A nanobody against Roseburia intestinalis shikimate kinase

The starting design was a 117-residue nanobody set against a helix of Roseburia intestinalis shikimate kinase and the loops nearby. All structures and binding effects described here were computed, not measured.

Target sequence: MNKKIILATSCCGKSTAVKNCKLNCVDFDSTPYRTKDAGWKNQYVSELIKKIEEYDVVFASYYDEVAAKLSQLINEKDWELYIVIPKDDPLVEQMLIGRMTLRDTGNRYNRWVHRQIRQFSSLSDVERIKSFAPNAIIYQIDYDHPYIMSLPLYESLALQEDDVKDSVQQ

Starting nanobody: EVQLVESGGGLVQTGGSLRLSCTASGSNVNFIAMGWYRQVPGTQYELVAGIYVGGSTEYEDSVKGRFTISRDNAKNTLYLQMNSLKPEDTGMYYCAGVLAVTLRLSWGQGTQVTVSS

Modelled complex:
């Protein structure tokens, strides 16, 4: 079975997806790394690669640099790379801003929310991401699929352990 | 200016139910997200339940299956239905909303919920 890496942008439901995952899954959050030196994304990727060898499925934070590095490594590894990003839709943007703001426990000043607003169009641009991560399979969050667990990707992952005899051709 | 006013708190026995209401008033009361927070004095606020534009919801693990958040946009009112209440649910409950125009939280004054054993 190939190792699966799911890179997701903020507030797409990684923790809930791991909690309900029936495979050997981990949520490898980037928060502990972000306060380190200028090379912190390199350290994050290095530790992420170790997690990929330990687990069947690794859920991790999306960054362009991380996606690009993993996309290069796919050709040398039995890995499947998935990227979960928002659909380029103002209402989806509002949904995600709302999640970030409520989860920040009422922090009235949040520089990260404003940065996310500035970066939304690039984070939701499928063709841009494909240009540096061509081997990734991209899924988009929208109103019909508001979290990772609502994506067709997740059903495939959740069924594998419990549904061996009931496997469908896909 | 926006004001949020909570009601429906009170004293209830373990296993009982309460329904909290939060009515928004003022000009331009467009919220992209609303939620209920709770606080035991001396602790940090905890997001109990949230509801977002598009209708998606989320819940703190300890209340999932027991609490339901809902919103009536016509009445500018947010609700929290609390069933199977436990002493651990005791606290001050606050309504809050993220204003579309500012992207900042507006808070209510809170309503006390006390669950007796």

Numbering runs sequentially along each chain, without an antibody scheme. The target's Leu102 lay at the centre, surrounded by the nanobody's Ala33, Tyr37, Leu47, Tyr52 and Val98. Binder Ile32 and Val53 met the same helix near target Gln94, while binder Glu58 and Asp61 formed salt bridges with target Arg103 and Lys19, respectively.

The first variant, I32V and M34R in CDR1 with V53I in CDR2, was predicted to weaken binding. The shorter Val32 lost target Ile97, Arg34 hardly reached the target, and Ile53 kept valine's partners. Lost packing or a charge in the normally inward-facing position 34 may have been responsible.

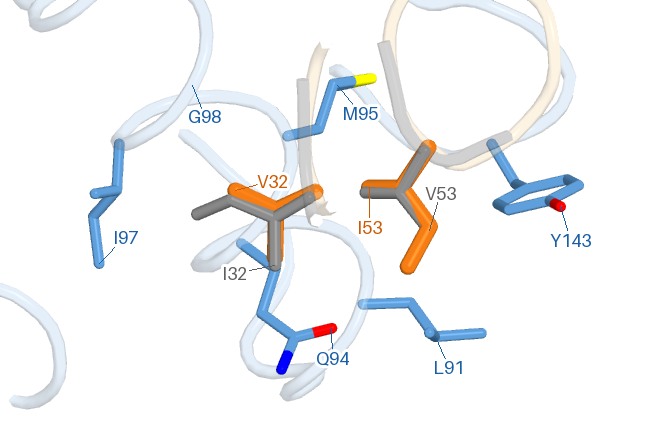
V53I and I32V near target Gln94, Met95 and Ile97, with old side chains gray, new ones orange and target residues blue. Only one of the repeated predictions is pictured each time, with dashes for its possible hydrogen bonds; the text follows the consensus of the predictions, so the two can differ.

Pairing G50V in CDR2 with L105Q in CDR3 reduced predicted binding. Val50 reached target Leu102, and Gln105 hydrogen-bonded to the backbone of target Thr101. However, binder Ala33 and Tyr52 lost their packing against Leu102, suggesting that the new side chains displaced existing contacts.

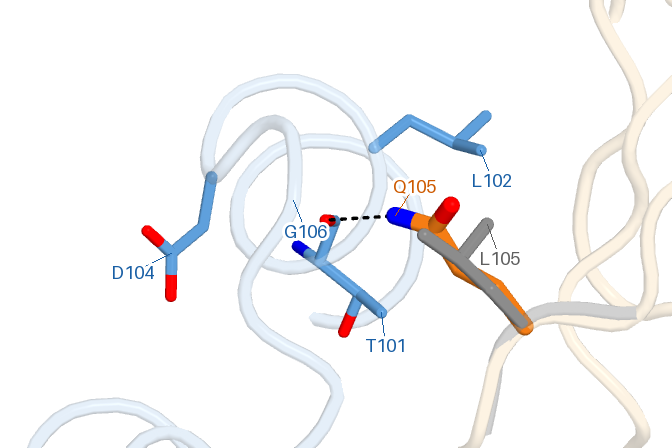
L105Q beside target Thr101, Leu102 and Gly106.

A33G in CDR1 with E58D in CDR2 was predicted to improve binding, and both were carried forward. Gly33 gave up packing against target Gly98 and Leu102, and Asp58 lost the salt bridge. Meanwhile, binder Leu47 and Val53 gained target Arg103 and Tyr143, respectively, and binder Thr57 made a backbone hydrogen bond to target Tyr147. Smaller side chains perhaps let the nanobody settle differently.

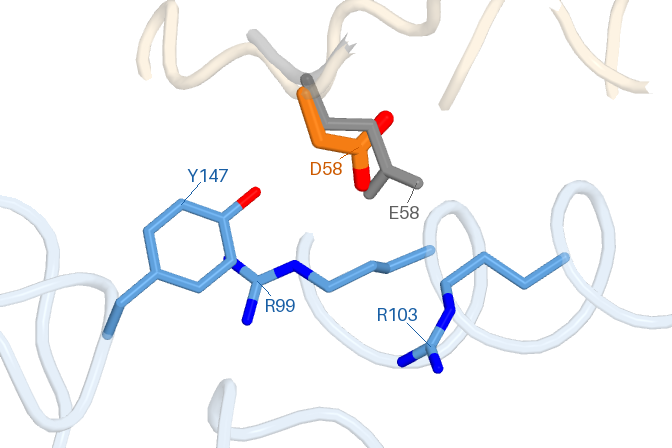
E58D near target Arg99, Arg103 and Tyr147.

S56R, D58L and L105F together were predicted to impair binding severely. Ser56 had rested against target Pro146, whereas the other two positions only grazed the target. All three side chains grew, but with no reliable model of the complex, the cause remained unclear.

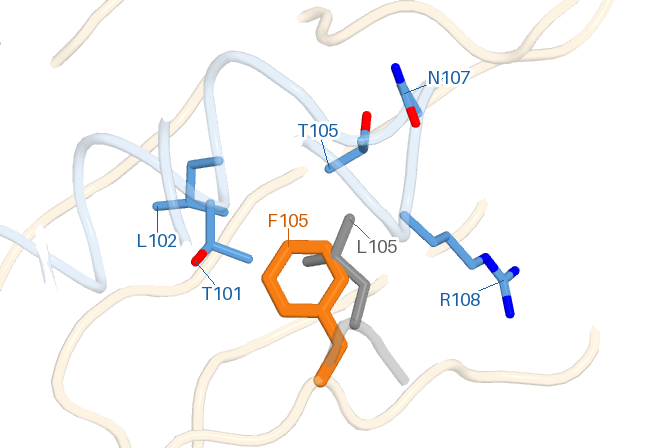
L105F with target Thr101, Leu102 and Asn107.

The CDR3 mutations V98T, A100Q and L103Y were predicted to strengthen binding, giving the best design so far. Thr98 hydrogen-bonded to target Thr101, and Gln100 reached target Gln94, where alanine had had no steady partner. Tyr103 packed against target Ile97 and Ile117, which leucine had only brushed. An aromatic ring suits such a hydrophobic patch, although the three contributions were not separated.

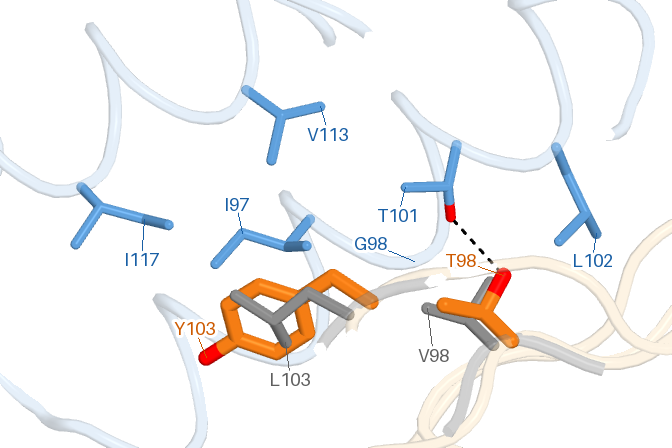
L103Y and V98T beside target Ile97, Thr101 and Ile117.

With G35D, V53A and G54V, predicted binding was greatly reduced, and the nanobody could not be placed with confidence. Val53 had covered target Gln94 and Met95, and Gly54 had lain near target Tyr143. Gly35 had sat by target Leu102, plausibly a poor place for a carboxylate.

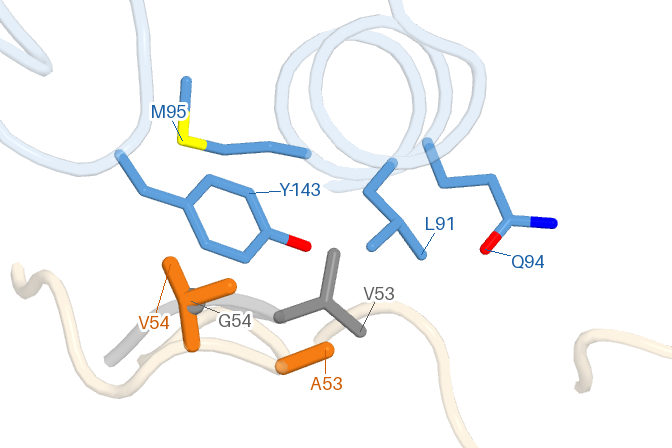
V53A and G54V, laid onto the earlier design's pose, near target Gln94, Met95 and Tyr143.

The CDR2 pair Y52N and G54I was predicted to be strongly deleterious. No dependable pose emerged, but asparagine could probably not replace a ring that had spanned target Gly98, Arg99 and Leu102, and isoleucine may have strained the loop.

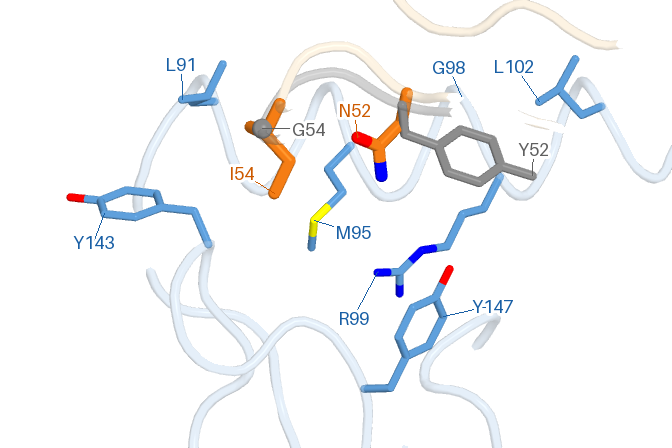
Y52N and G54I near target Arg99, Leu102 and Tyr143.

Combining Y52F with T98F was predicted to weaken binding sharply, again leaving the pose uncertain. Phe52 lacked only a hydroxyl, whereas Phe98 put a large ring where threonine had hydrogen-bonded to target Thr101. Crowding there seemed the likelier cause.

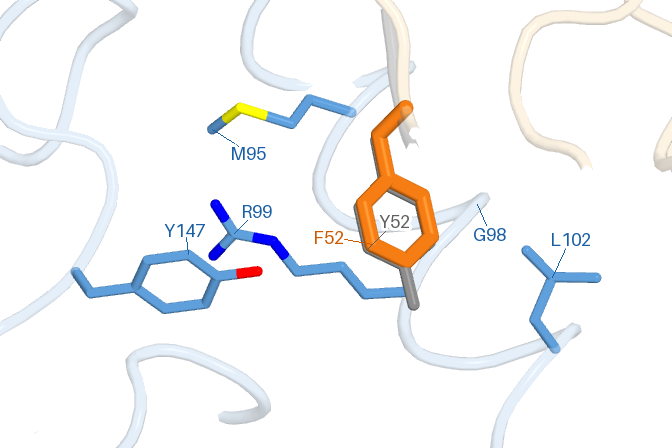
Y52F with target Gly98, Arg99 and Leu102.

Y52G, D58A and Q100H reduced predicted binding by a wide margin and yielded no trustworthy complex. They removed the ring over the target helix, altered a partner of target Gln94 and deleted a carboxylate that, in the best design so far, had regained the salt bridge to target Arg103. Any of these could have mattered.

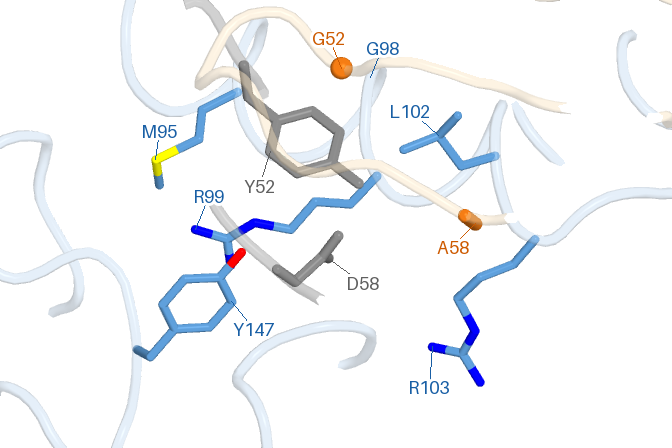
Y52G and D58A near target Arg99, Leu102 and Arg103.

The variant carrying I32Y, Y52F and V53A was predicted to impair binding. Phe52 kept tyrosine's contacts and added target Met95, and Ala53 kept valine's, but Tyr32 lost target Gly98. Binder Tyr37 and Tyr103 also came away from target Leu102 and Ile97, respectively, perhaps because the bulkier Tyr32 shifted the fit.

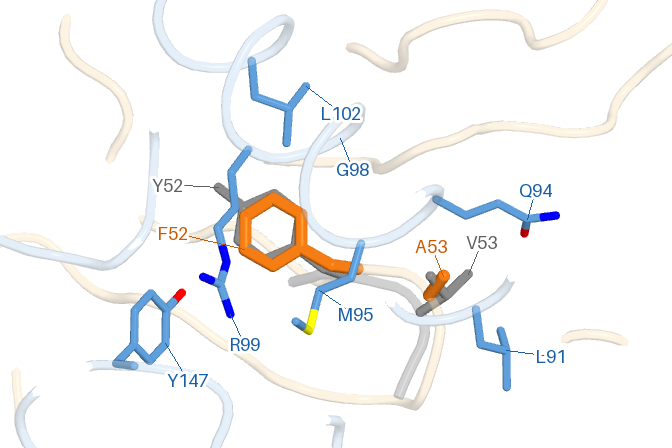
Y52F and V53A beside target Gln94, Met95 and Leu102.

G35S with T98G was predicted to be highly deleterious. Ser35 gained contact with target Leu102, but Gly98 lost the hydrogen bond and packing at target Thr101. Framework residues Tyr37 and Leu47 both stopped packing against Leu102, suggesting a disturbed central cluster.

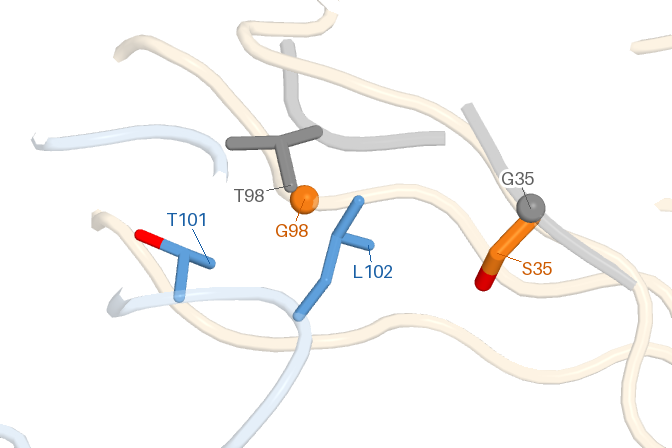
T98G and G35S with target Thr101 and Leu102.

For V53Y with G54F, predicted binding was reduced. Tyr53 hydrogen-bonded to target Gln94, and Phe54 spread over target Leu91, Val92, Met95 and Tyr143, where glycine had touched almost nothing. These richer contacts did not explain the result; the loop may need glycine's backbone freedom.

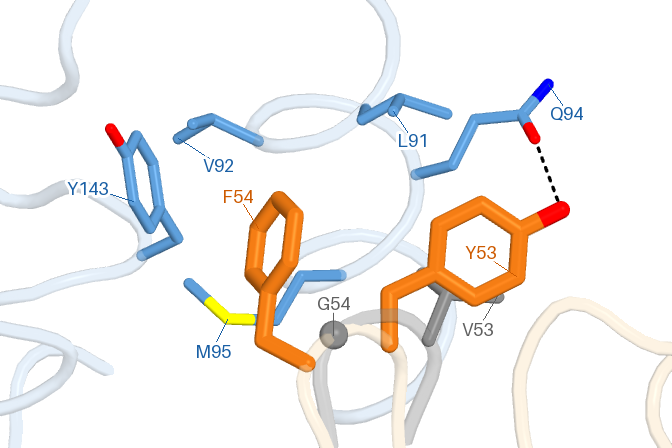
V53Y and G54F near target Leu91, Gln94, Met95 and Tyr143.

G54V with L105I was predicted to weaken binding substantially. Both positions had been marginal contacts; now Val54 met target Leu91, Met95 and Tyr143, and Ile105 met target Thr101 and Gly106. Yet binder Thr57 lost its backbone hydrogen bond to target Tyr147, consistent with a distorted CDR2.

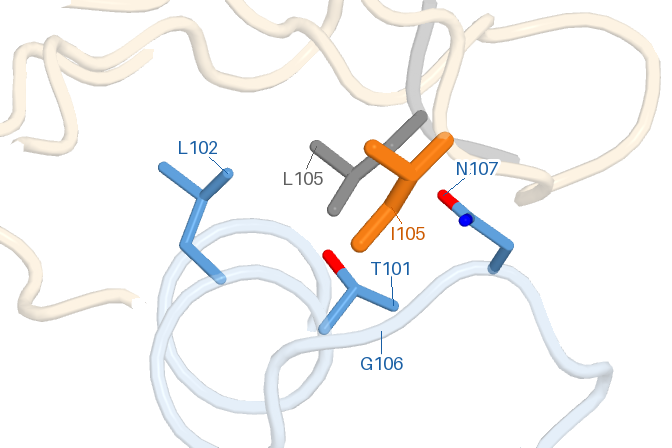
L105I beside target Thr101 and Gly106.

V53I, T98V and L105T were predicted to be beneficial, and all three were kept. Ile53 stayed against target Gln94 and Met95, while the restored Val98 traded its hydrogen bond for added packing against target Leu102. Binder Thr105 hydrogen-bonded to the backbone of target Gly106, which leucine's side chain could not do. Thr98 was thus apparently dispensable.

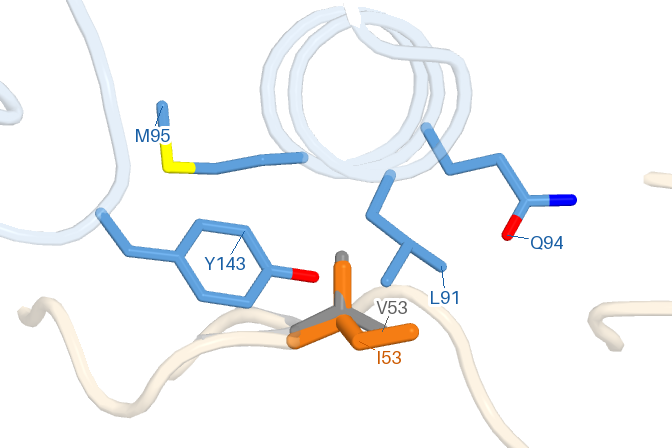
V53I near target Gln94 and Met95.

The reversions I53V and Y103L were predicted to impair binding. Val53 slipped from target Gln94 and Met95 to Tyr143. Tyr103 had by now been hydrogen-bonding to target Gln94 and covering Ile97; leucine did neither, and binder Gln100 also lost its hydrogen bond to Gln94. The larger residues seemed to secure this end of the helix.

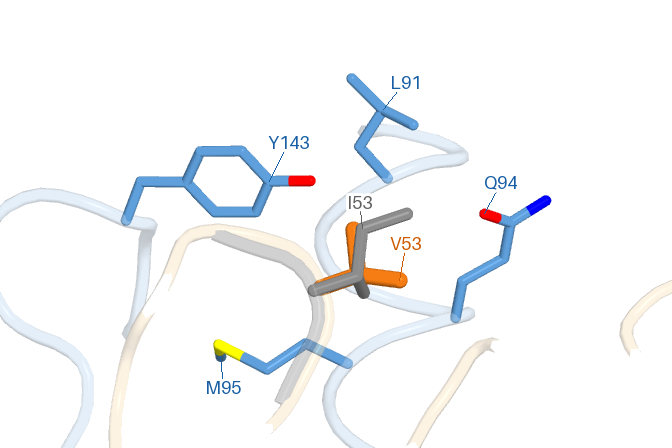
I53V with target Gln94, Met95 and Tyr143.

With D58L and T105Q, predicted binding fell steeply. Leu58 could not keep aspartate's hydrogen bond to target Tyr147, and Gln105 bonded to the target backbone at Thr101 instead of Gly106. Short polar side chains may fit these sites better, though neither mutation was tested alone.

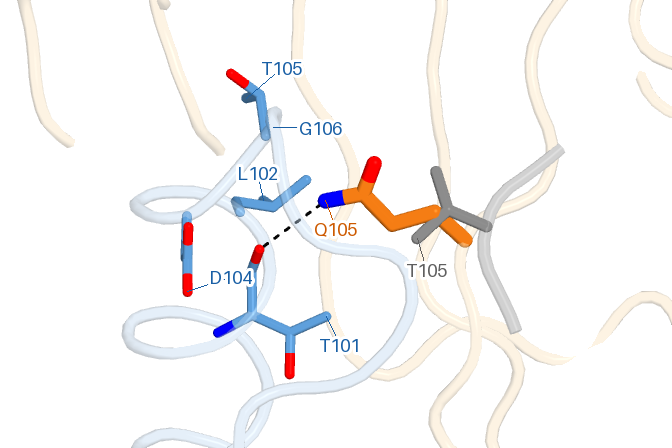
T105Q beside target Thr101 and Gly106.

Y52D, G54Y and S56V were predicted to weaken binding greatly. Asp52 exchanged the ring's broad packing for a salt bridge to target Arg99, Tyr54 reached target Met95, Tyr143 and Pro146, and Val56 moved from Pro146 to target Tyr147. Binder Thr57 and Asp58 both lost their hydrogen bonds to Tyr147, and the new contacts apparently could not compensate.

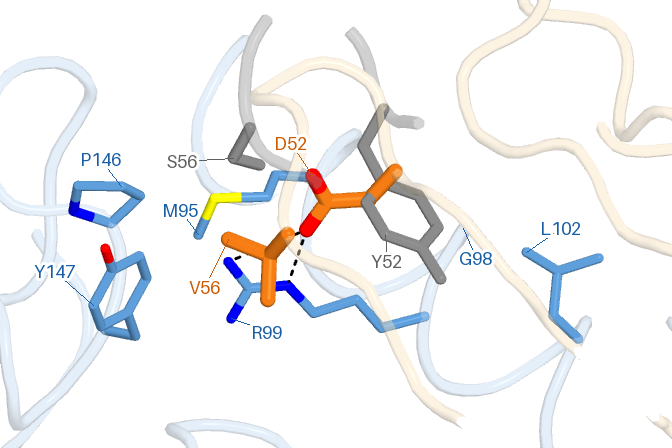
Y52D and S56V near target Arg99, Pro146 and Tyr147.

The best design overall carried A33G, V53I, E58D, A100Q, L103Y and L105T. Its predicted binding was much improved over the start, and its interface was modelled with confidence.

Final nanobody: EVQLVESGGGLVQTGGSLRLSCTASGSNVNFIGMGWYRQVPGTQYELVAGIYIGGSTDYEDSVKGRFTISRDNAKNTLYLQMNSLKPEDTGMYYCAGVLQVTYRTSWGQGTQVTVSS

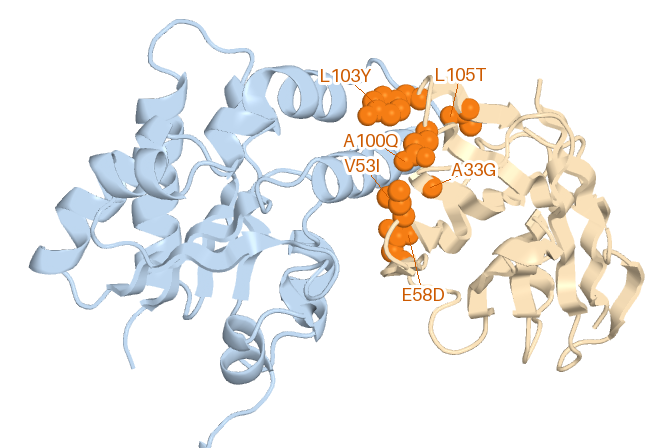
The final complex, with the target pale blue, the binder pale orange and side chains that differ from the start as orange spheres.

The predictions favor a binder that encloses target Leu102 with aromatic and aliphatic side chains, here Tyr37, Leu47, Tyr52 and Val98. Along the helix, they favor hydrophobic Ile32 and Ile53, with Gln100 and Tyr103 hydrogen-bonding to target Gln94. At the edges they favor polar contacts: Thr57 and Asp58 to target Tyr147, Asp61 to target Lys19, and binder Thr105 to target Gly106.

Mutations always came in groups, so lessons about single positions remain inferences. Still, predicted binding fell in every variant that replaced the binder's Gly35, Gly50 or Gly54, removed the ring at 52 or took the acid from 58. Those changes are best avoided, even where they add contacts.